Substitutions in a minibinder against a putative phage metallopeptidase

The target was a putative phage metallopeptidase domain-containing protein from Thermoprotei: MIKYVRSRDGEDLLRDIVIILGLDYINLDRVRVVYSYGAKSKAIARIWAVPKIVIETFNLEPLYVIELVSERFDRLSNEDKIKVMIHEILHIPYKFSGGLRAHGRKVNSREVNKLYKKYIKLKEKRI

The starting binder had 90 residues: QEEEEEVVEYEEEGVDEDEAEDLEEIAREFVSTDAMRKVLRASDADTLIVEDPVYELYIDPDGELDYGYYIVVEVNKNGNILRMRLRRIQ

Backbone model:
Amino acid sequence: MIKYVRSRDGEDLLRDIVIILGLDYINLDRVRVVYSYGAKSKAIARIWAVPKIVIETFNLEPLYVIELVSERFDRLSNEDKIKVMIHEILHIPYKFSGGLRAHGRKVNSREVNKLYKKYIKLKEKRI
Amino acid sequence: QEEEEEVVEYEEEGVDEDEAEDLEEIAREFVSTDAMRKVLRASDADTLIVEDPVYELYIDPDGELDYGYYIVVEVNKNGNILRMRLRRIQ
């Protein structure tokens, strides 16, 4: 049975990335980060959109959960943890319109590395 | 409908069994939630289909494995899963 625990550190990192990179389309009130325990998947992280039928039935705005698979995520360097988070953020559509953006020109390792370098450079300026 | 057996189907192209096991567990827990119970009560249909993508990130030495799953769950009004289908997506 998979257990989920809110990730305060993960949400702090999410907020920091969104603010520093100026990702204004992301509504931070509607994205949560959790640690998961007991997952059988070999994934390091997963991103979930709350199903459209739930969103529509309750007249909600889009909701997302970024799952950090503790068994694999906790071992990562700080650099890799940031890159993983950037990768999951990239699945969120520019309009914050719901659903998830597929892999392609906007979601790939090259784009992640580009944003990571930008993030580090901008974060250094704030010191 | 209380005697109906659950059917789990994979749409086979690229579905990993460990991934599917996680997704099945997550879907069963999701269907049991108070939110989903309220969705079922609000519906006039005897069966609902819940479908949305989940994207998984893998880091391997080559950095090439990243894909998602499209999860389709058919649920009756009692909250029992009648059918679950998993499809790998890019």

The site centered on the target strand from Ile44 to Ala49, which paired with the binder's second strand. Around it, the target offered basic Lys40 and Arg46, a hydrophobic patch from Pro51 to Phe58, and a cluster of His87, His91 and His103. All structures and binding effects here were predictions, not experimental findings.

The first mutant combined I26A, I59R and Y67E. Binder Ile26 had touched target Ile2 and Trp48, Ile59 had met target Ile44, and Tyr67 had grazed target His103. The predicted call: far worse than the starting baseline. No reliable pose emerged to explain why.

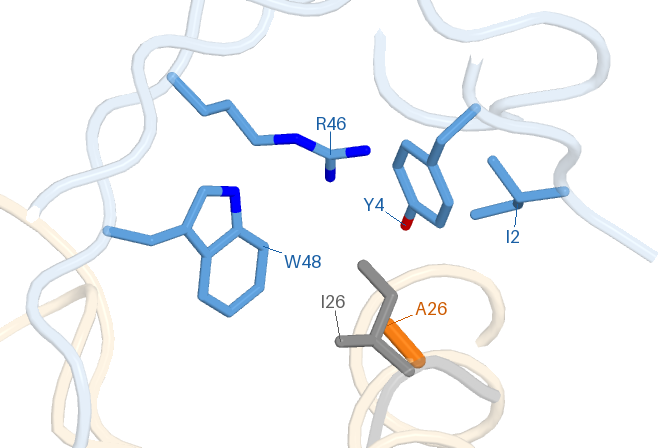
I26A overlaid on the earlier pose near target Ile2 and Trp48, with the old side chain gray, the new orange and target residues blue. Here and below, any dashes link polar atoms that lie close in one sampled model; only those that persist from model to model count as bonds in the text.

E56R and I59E replaced a salt bridge to target Arg46 and a contact with target Ile44. The computed effect on binding was strongly unfavorable. The pose was uncertain, though repulsion between the arginines may have contributed.

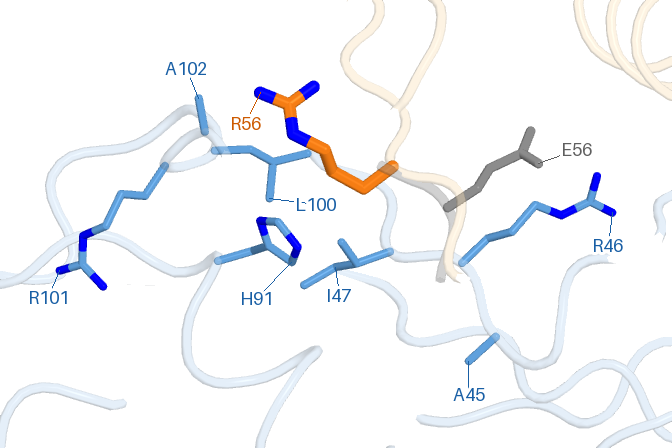
E56R near target Arg46 and Ile47.

D18W and E56L changed first-helix Asp18, beside target Lys40, and the same bridging glutamate. Versus the baseline, this was predicted to be a far weaker binder. Again there was no dependable pose, but removing two acids near basic residues was a plausible cost.

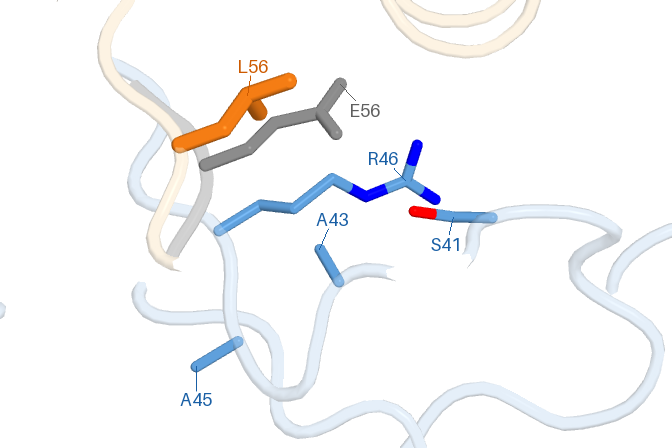
E56L near target Ser41 and Arg46.

L57Y altered a strand leucine that lay against target Val84 and His87 and made backbone hydrogen bonds to target Ile44 and Ala45. The predicted call: no difference, so it was not kept. Tyrosine preserved those contacts, suggesting room for a ring.

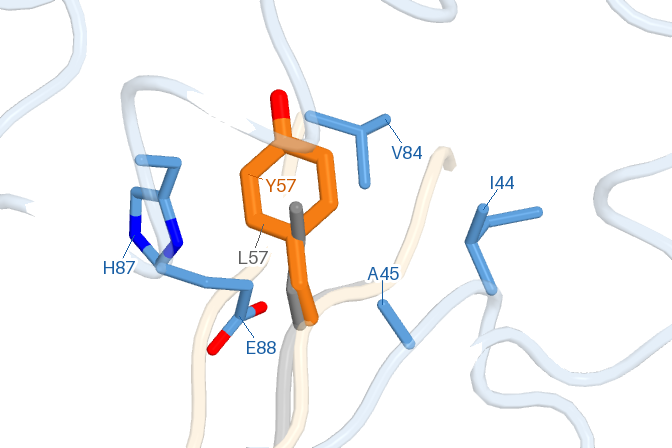
L57Y beside target Val84 and His87.

D52F was then paired with L57Y. Binder Asp52 had touched target Pro51 and hydrogen-bonded to the target's Lys52 backbone. The prediction was favorable, and both entered the baseline. Phe52 lost that bond, but binder Pro53 gained a backbone bond to target Ala49, while binder Glu56 released target Ser41 and Ala43. Since L57Y alone was neutral, D52F probably made the difference, perhaps by extending the strand pairing.

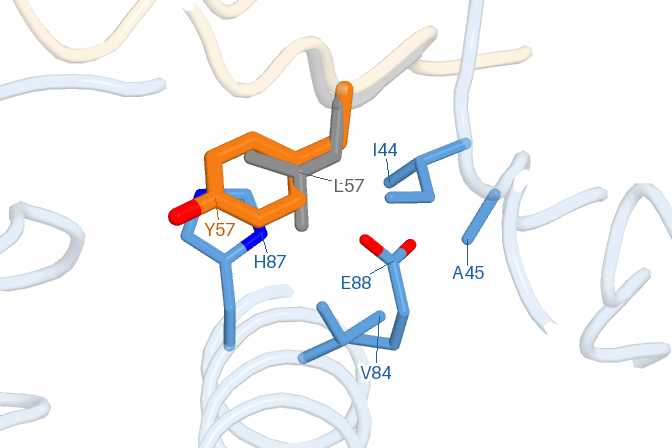
L57Y with target Ile44, Ala45, Val84 and His87.

E56S shortened the glutamate bridging to target Arg46. Versus the baseline, it was the stronger predicted binder and was kept. Serine hydrogen-bonded to that arginine, which gained a salt bridge from binder Glu19. A small polar residue may have let the helix supply the charge instead.

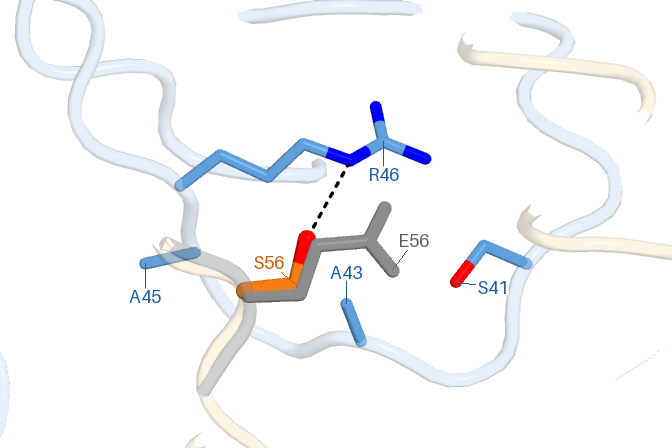
E56S beside target Arg46.

A42I and Y58I changed an alanine grazing target Thr57 and a tyrosine that bonded to target Ser41 and touched target Lys42 and Ala43. The predicted call: no difference. Binder Ile42 rested on the threonine while Ile58 lost the hydrogen bond, possibly an even trade. The baseline stayed.

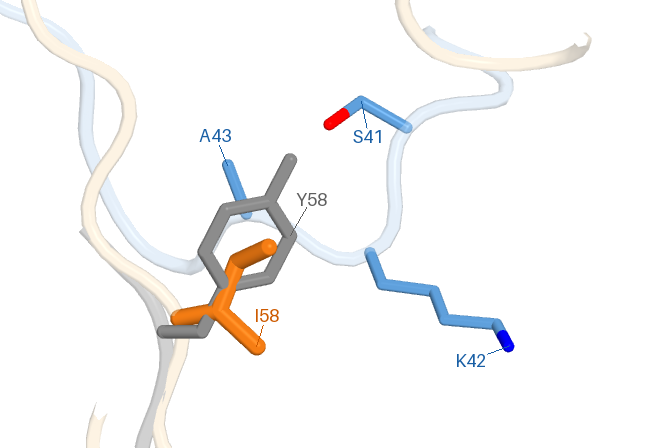
Y58I near target Ser41, Lys42 and Ala43.

I26F and V54I enlarged two binder residues touching target Trp48, one from the helix and one from the strand. The computed effect was neutral, and neither was kept. Both still met the tryptophan, but Phe26 lost target Ile2. Extra bulk apparently added little.

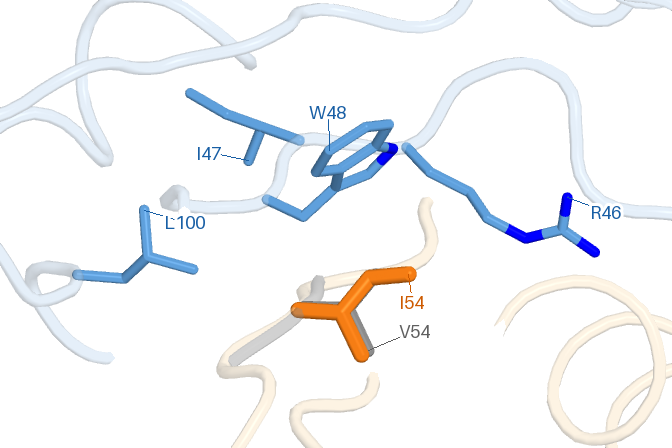
V54I beside target Arg46 and Trp48.

S43R, L48V and I59V changed a loop serine with no steady partner and trimmed strand residues touching target Ile53 and Ile44, respectively. The mutant was predicted to bind about as well as the baseline, which stayed. Both valines held those contacts, and binder Arg43 hydrogen-bonded to target Thr57 without evident net benefit.

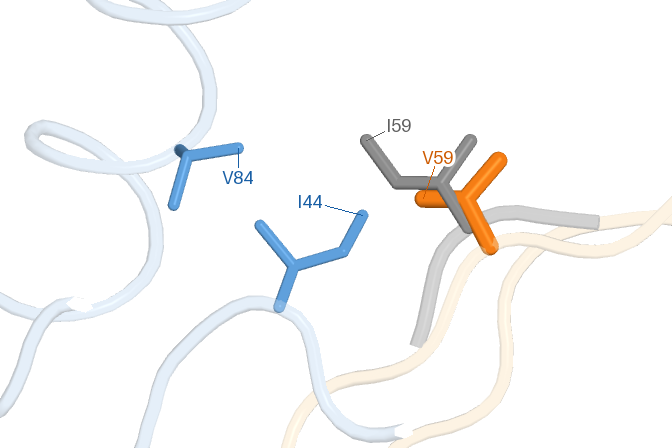
I59V near target Ile44 and Val84.

V54L, Y55Q and D66Q came together. Binder Val54 had touched target Arg46 and Trp48, Tyr55 had lain against target His91, Leu100 and Ala102, and third-strand Asp66 had bonded to the target's histidine cluster. The predicted call: far worse. Leu54 kept its partners, but Gln55 lost target Ala102 and Gln66 lost the bond to target His91. Removing the ring or the acid could have been responsible, though neither was tested alone.

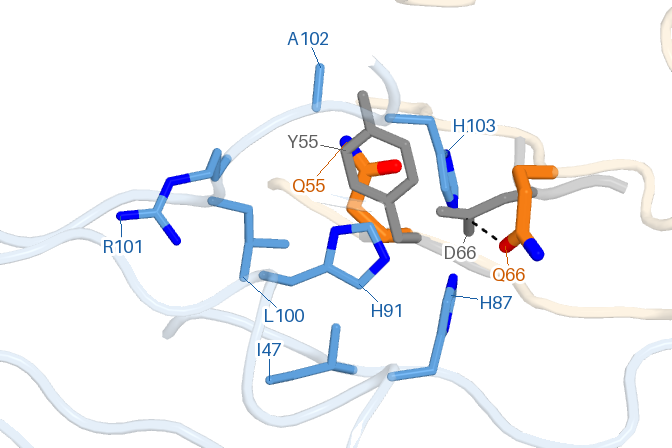
Y55Q and D66Q among target His87, His91, Leu100 and His103.

D22N neutralized a first-helix aspartate that bridged to target Arg46 and hydrogen-bonded to the backbone of target Lys40 and Ser41. The computed effect was strongly unfavorable. Asparagine retained only the contacts with target Ile2 and Ala39. Because the two side chains are similar in size, the charged carboxylate was probably what anchored this target loop.

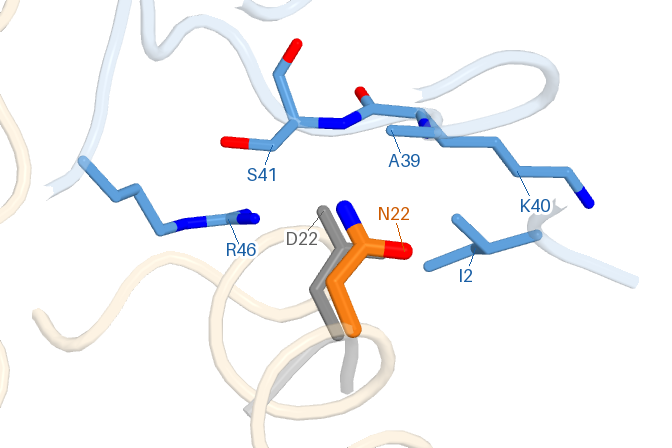
D22N near target Lys40, Ser41 and Arg46.

I26A, E29Q and K38R changed helical positions. Binder Ile26 had touched target Ile2, Tyr4 and Trp48, Glu29 target Met1, and Lys38 target Phe58. Versus the baseline, predicted binding was stronger, and all three were kept. Ala26 retained only the tryptophan, Gln29 bonded to the target's Ile2 backbone, and Arg38 stayed on the phenylalanine. The new bond may have helped, but the credit could not be divided.

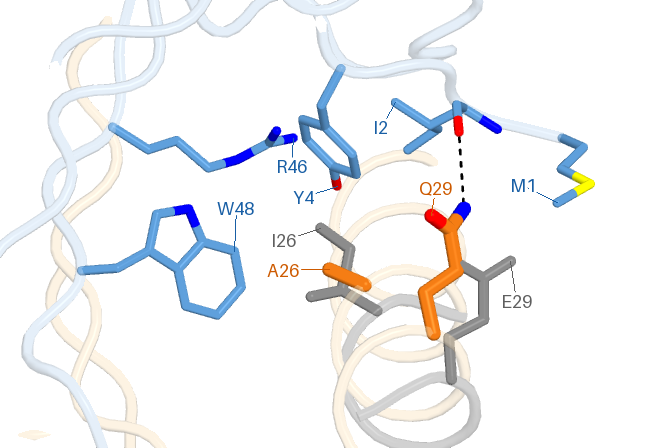
I26A and E29Q near target Met1, Ile2 and Trp48.

V39W and Y57E replaced a second-helix valine in the target's hydrophobic patch and the tyrosine on target Val84 and His87. The predicted call: worse. Binder Trp39 lost target Val54, and nearby binder residues also lost patch contacts, suggesting crowding. Binder Glu57 bonded to target His87 but sat near target Glu88, which may have repelled it.

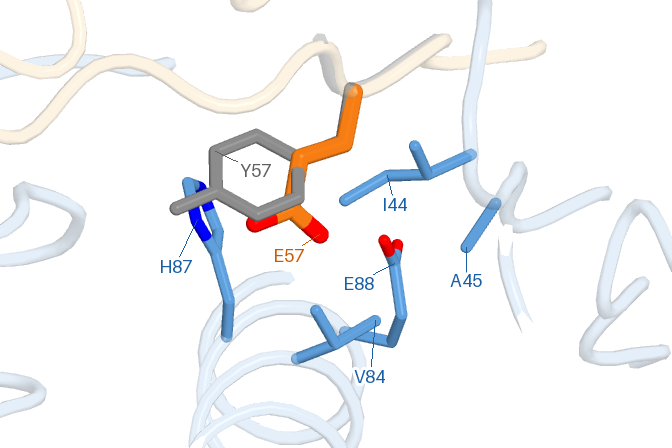
Y57E near target Val84, His87 and Glu88.

F30M replaced a first-helix ring resting on target Pro51 and Val54. The computed effect was neutral, and the baseline stayed. Methionine reached target Trp48 instead, apparently exchanging one hydrophobic contact surface for another.

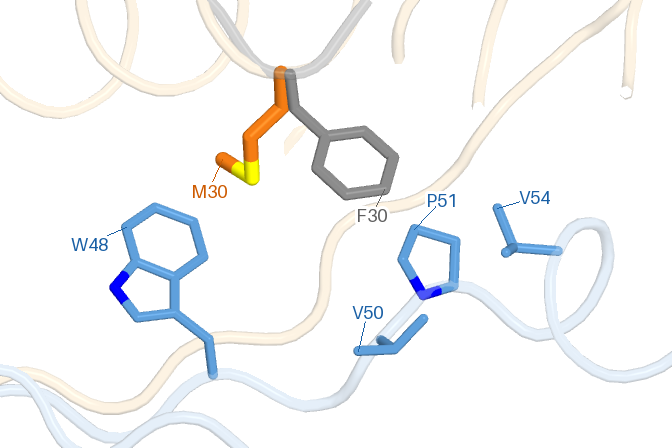
F30M among target Trp48, Pro51 and Val54.

S56R replaced the serine bonded to target Arg46. Versus the baseline, it was expected to bind far more weakly. The new arginine still touched the target's but lost the hydrogen bond. Adjacent positive charges were the likely problem, consistent with the earlier E56R mutant.

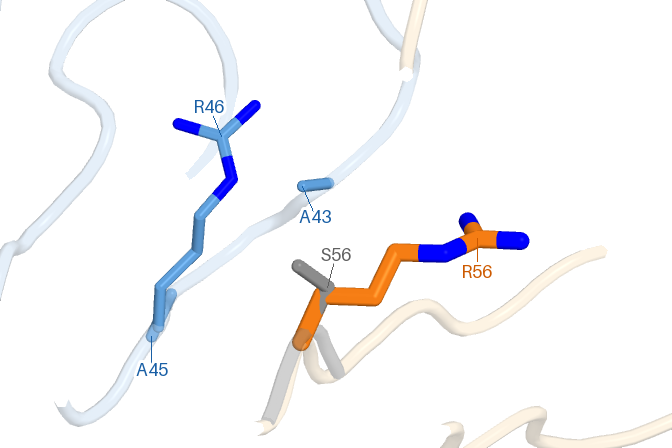
S56R beside target Ala45 and Arg46.

F52M and P53M changed strand neighbors, the first touching target Trp48 and Pro51, the second target Ala49 and Leu100. The predicted call: better, and both joined the baseline. Met52 kept the tryptophan, while Met53 kept the leucine and the backbone bond to target Ala49. No new contact explained the gain.

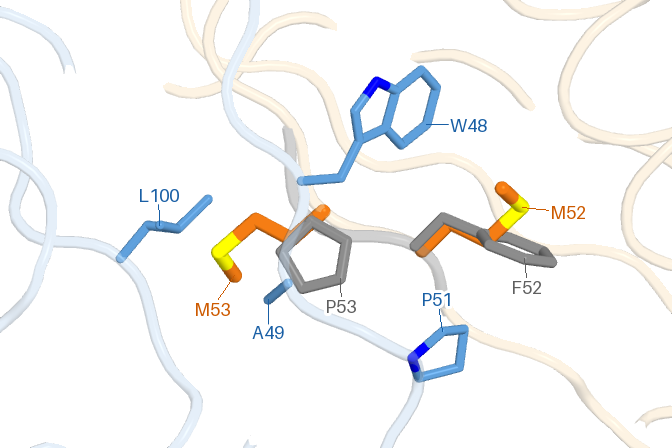
F52M and P53M near target Trp48, Ala49, Pro51 and Leu100.

V39A and D66Q changed the binder valine in the hydrophobic patch and the aspartate at the histidine cluster. The computed effect was unfavorable. Ala39 lost target Val54 and Phe58, and Gln66 lost its hydrogen bond to target His103. Either loss could have mattered.

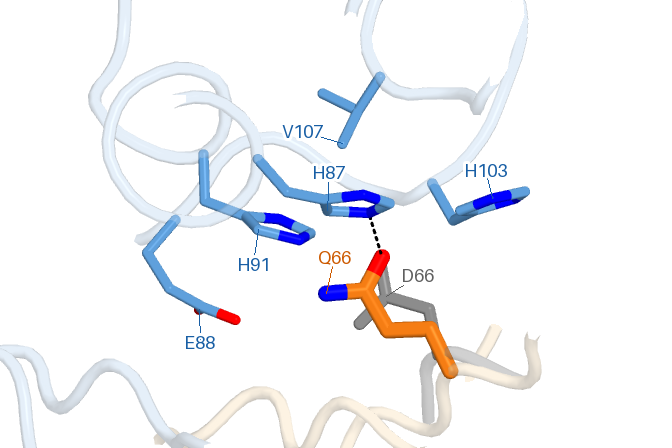
D66Q among target His87, His91 and His103.

E25D shortened a first-helix glutamate touching target Met1 and Ile2. Versus the baseline, it was an equally good predicted binder and was not kept. Aspartate stopped packing against target Ile2 but still bonded to its backbone, which apparently sufficed.

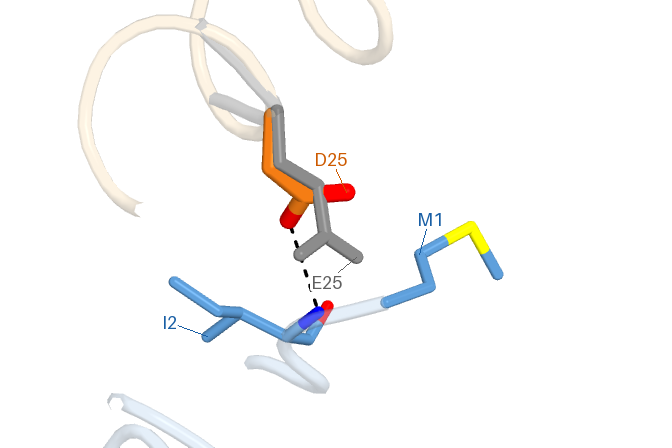
E25D beside target Met1 and Ile2.

The best design carried I26A, E29Q, K38R, D52M, P53M, E56S and L57Y, and was predicted to bind far better than the start: QEEEEEVVEYEEEGVDEDEAEDLEEAARQFVSTDAMRRVLRASDADTLIVEMMVYSYYIDPDGELDYGYYIVVEVNKNGNILRMRLRRIQ

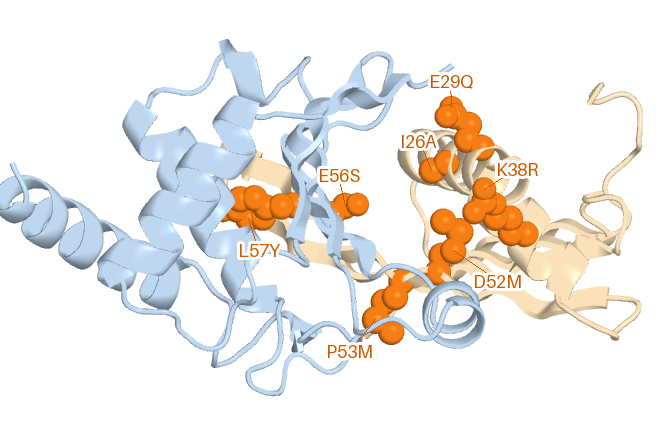
The final complex, with the target pale blue, the binder pale orange and changed side chains as orange spheres.

The predictions favored a binder strand paired with the target through the backbones of positions 53, 55 and 57. Along it, they favored methionines at 52 and 53 together, serine at 56, and leucine or tyrosine at 57. Binder Asp22 was the clearest side-chain requirement, joining binder Glu19 around target Arg46. Evidence from combined substitutions also supported keeping binder Val39 in the hydrophobic patch and binder Tyr55 and Asp66 by the histidines.

The predictions argued most directly against neutralizing position 22 or placing arginine at 56. With less certainty, they disfavored an acid at 57, glutamine at 55 or 66, and a much larger or smaller side chain at 39.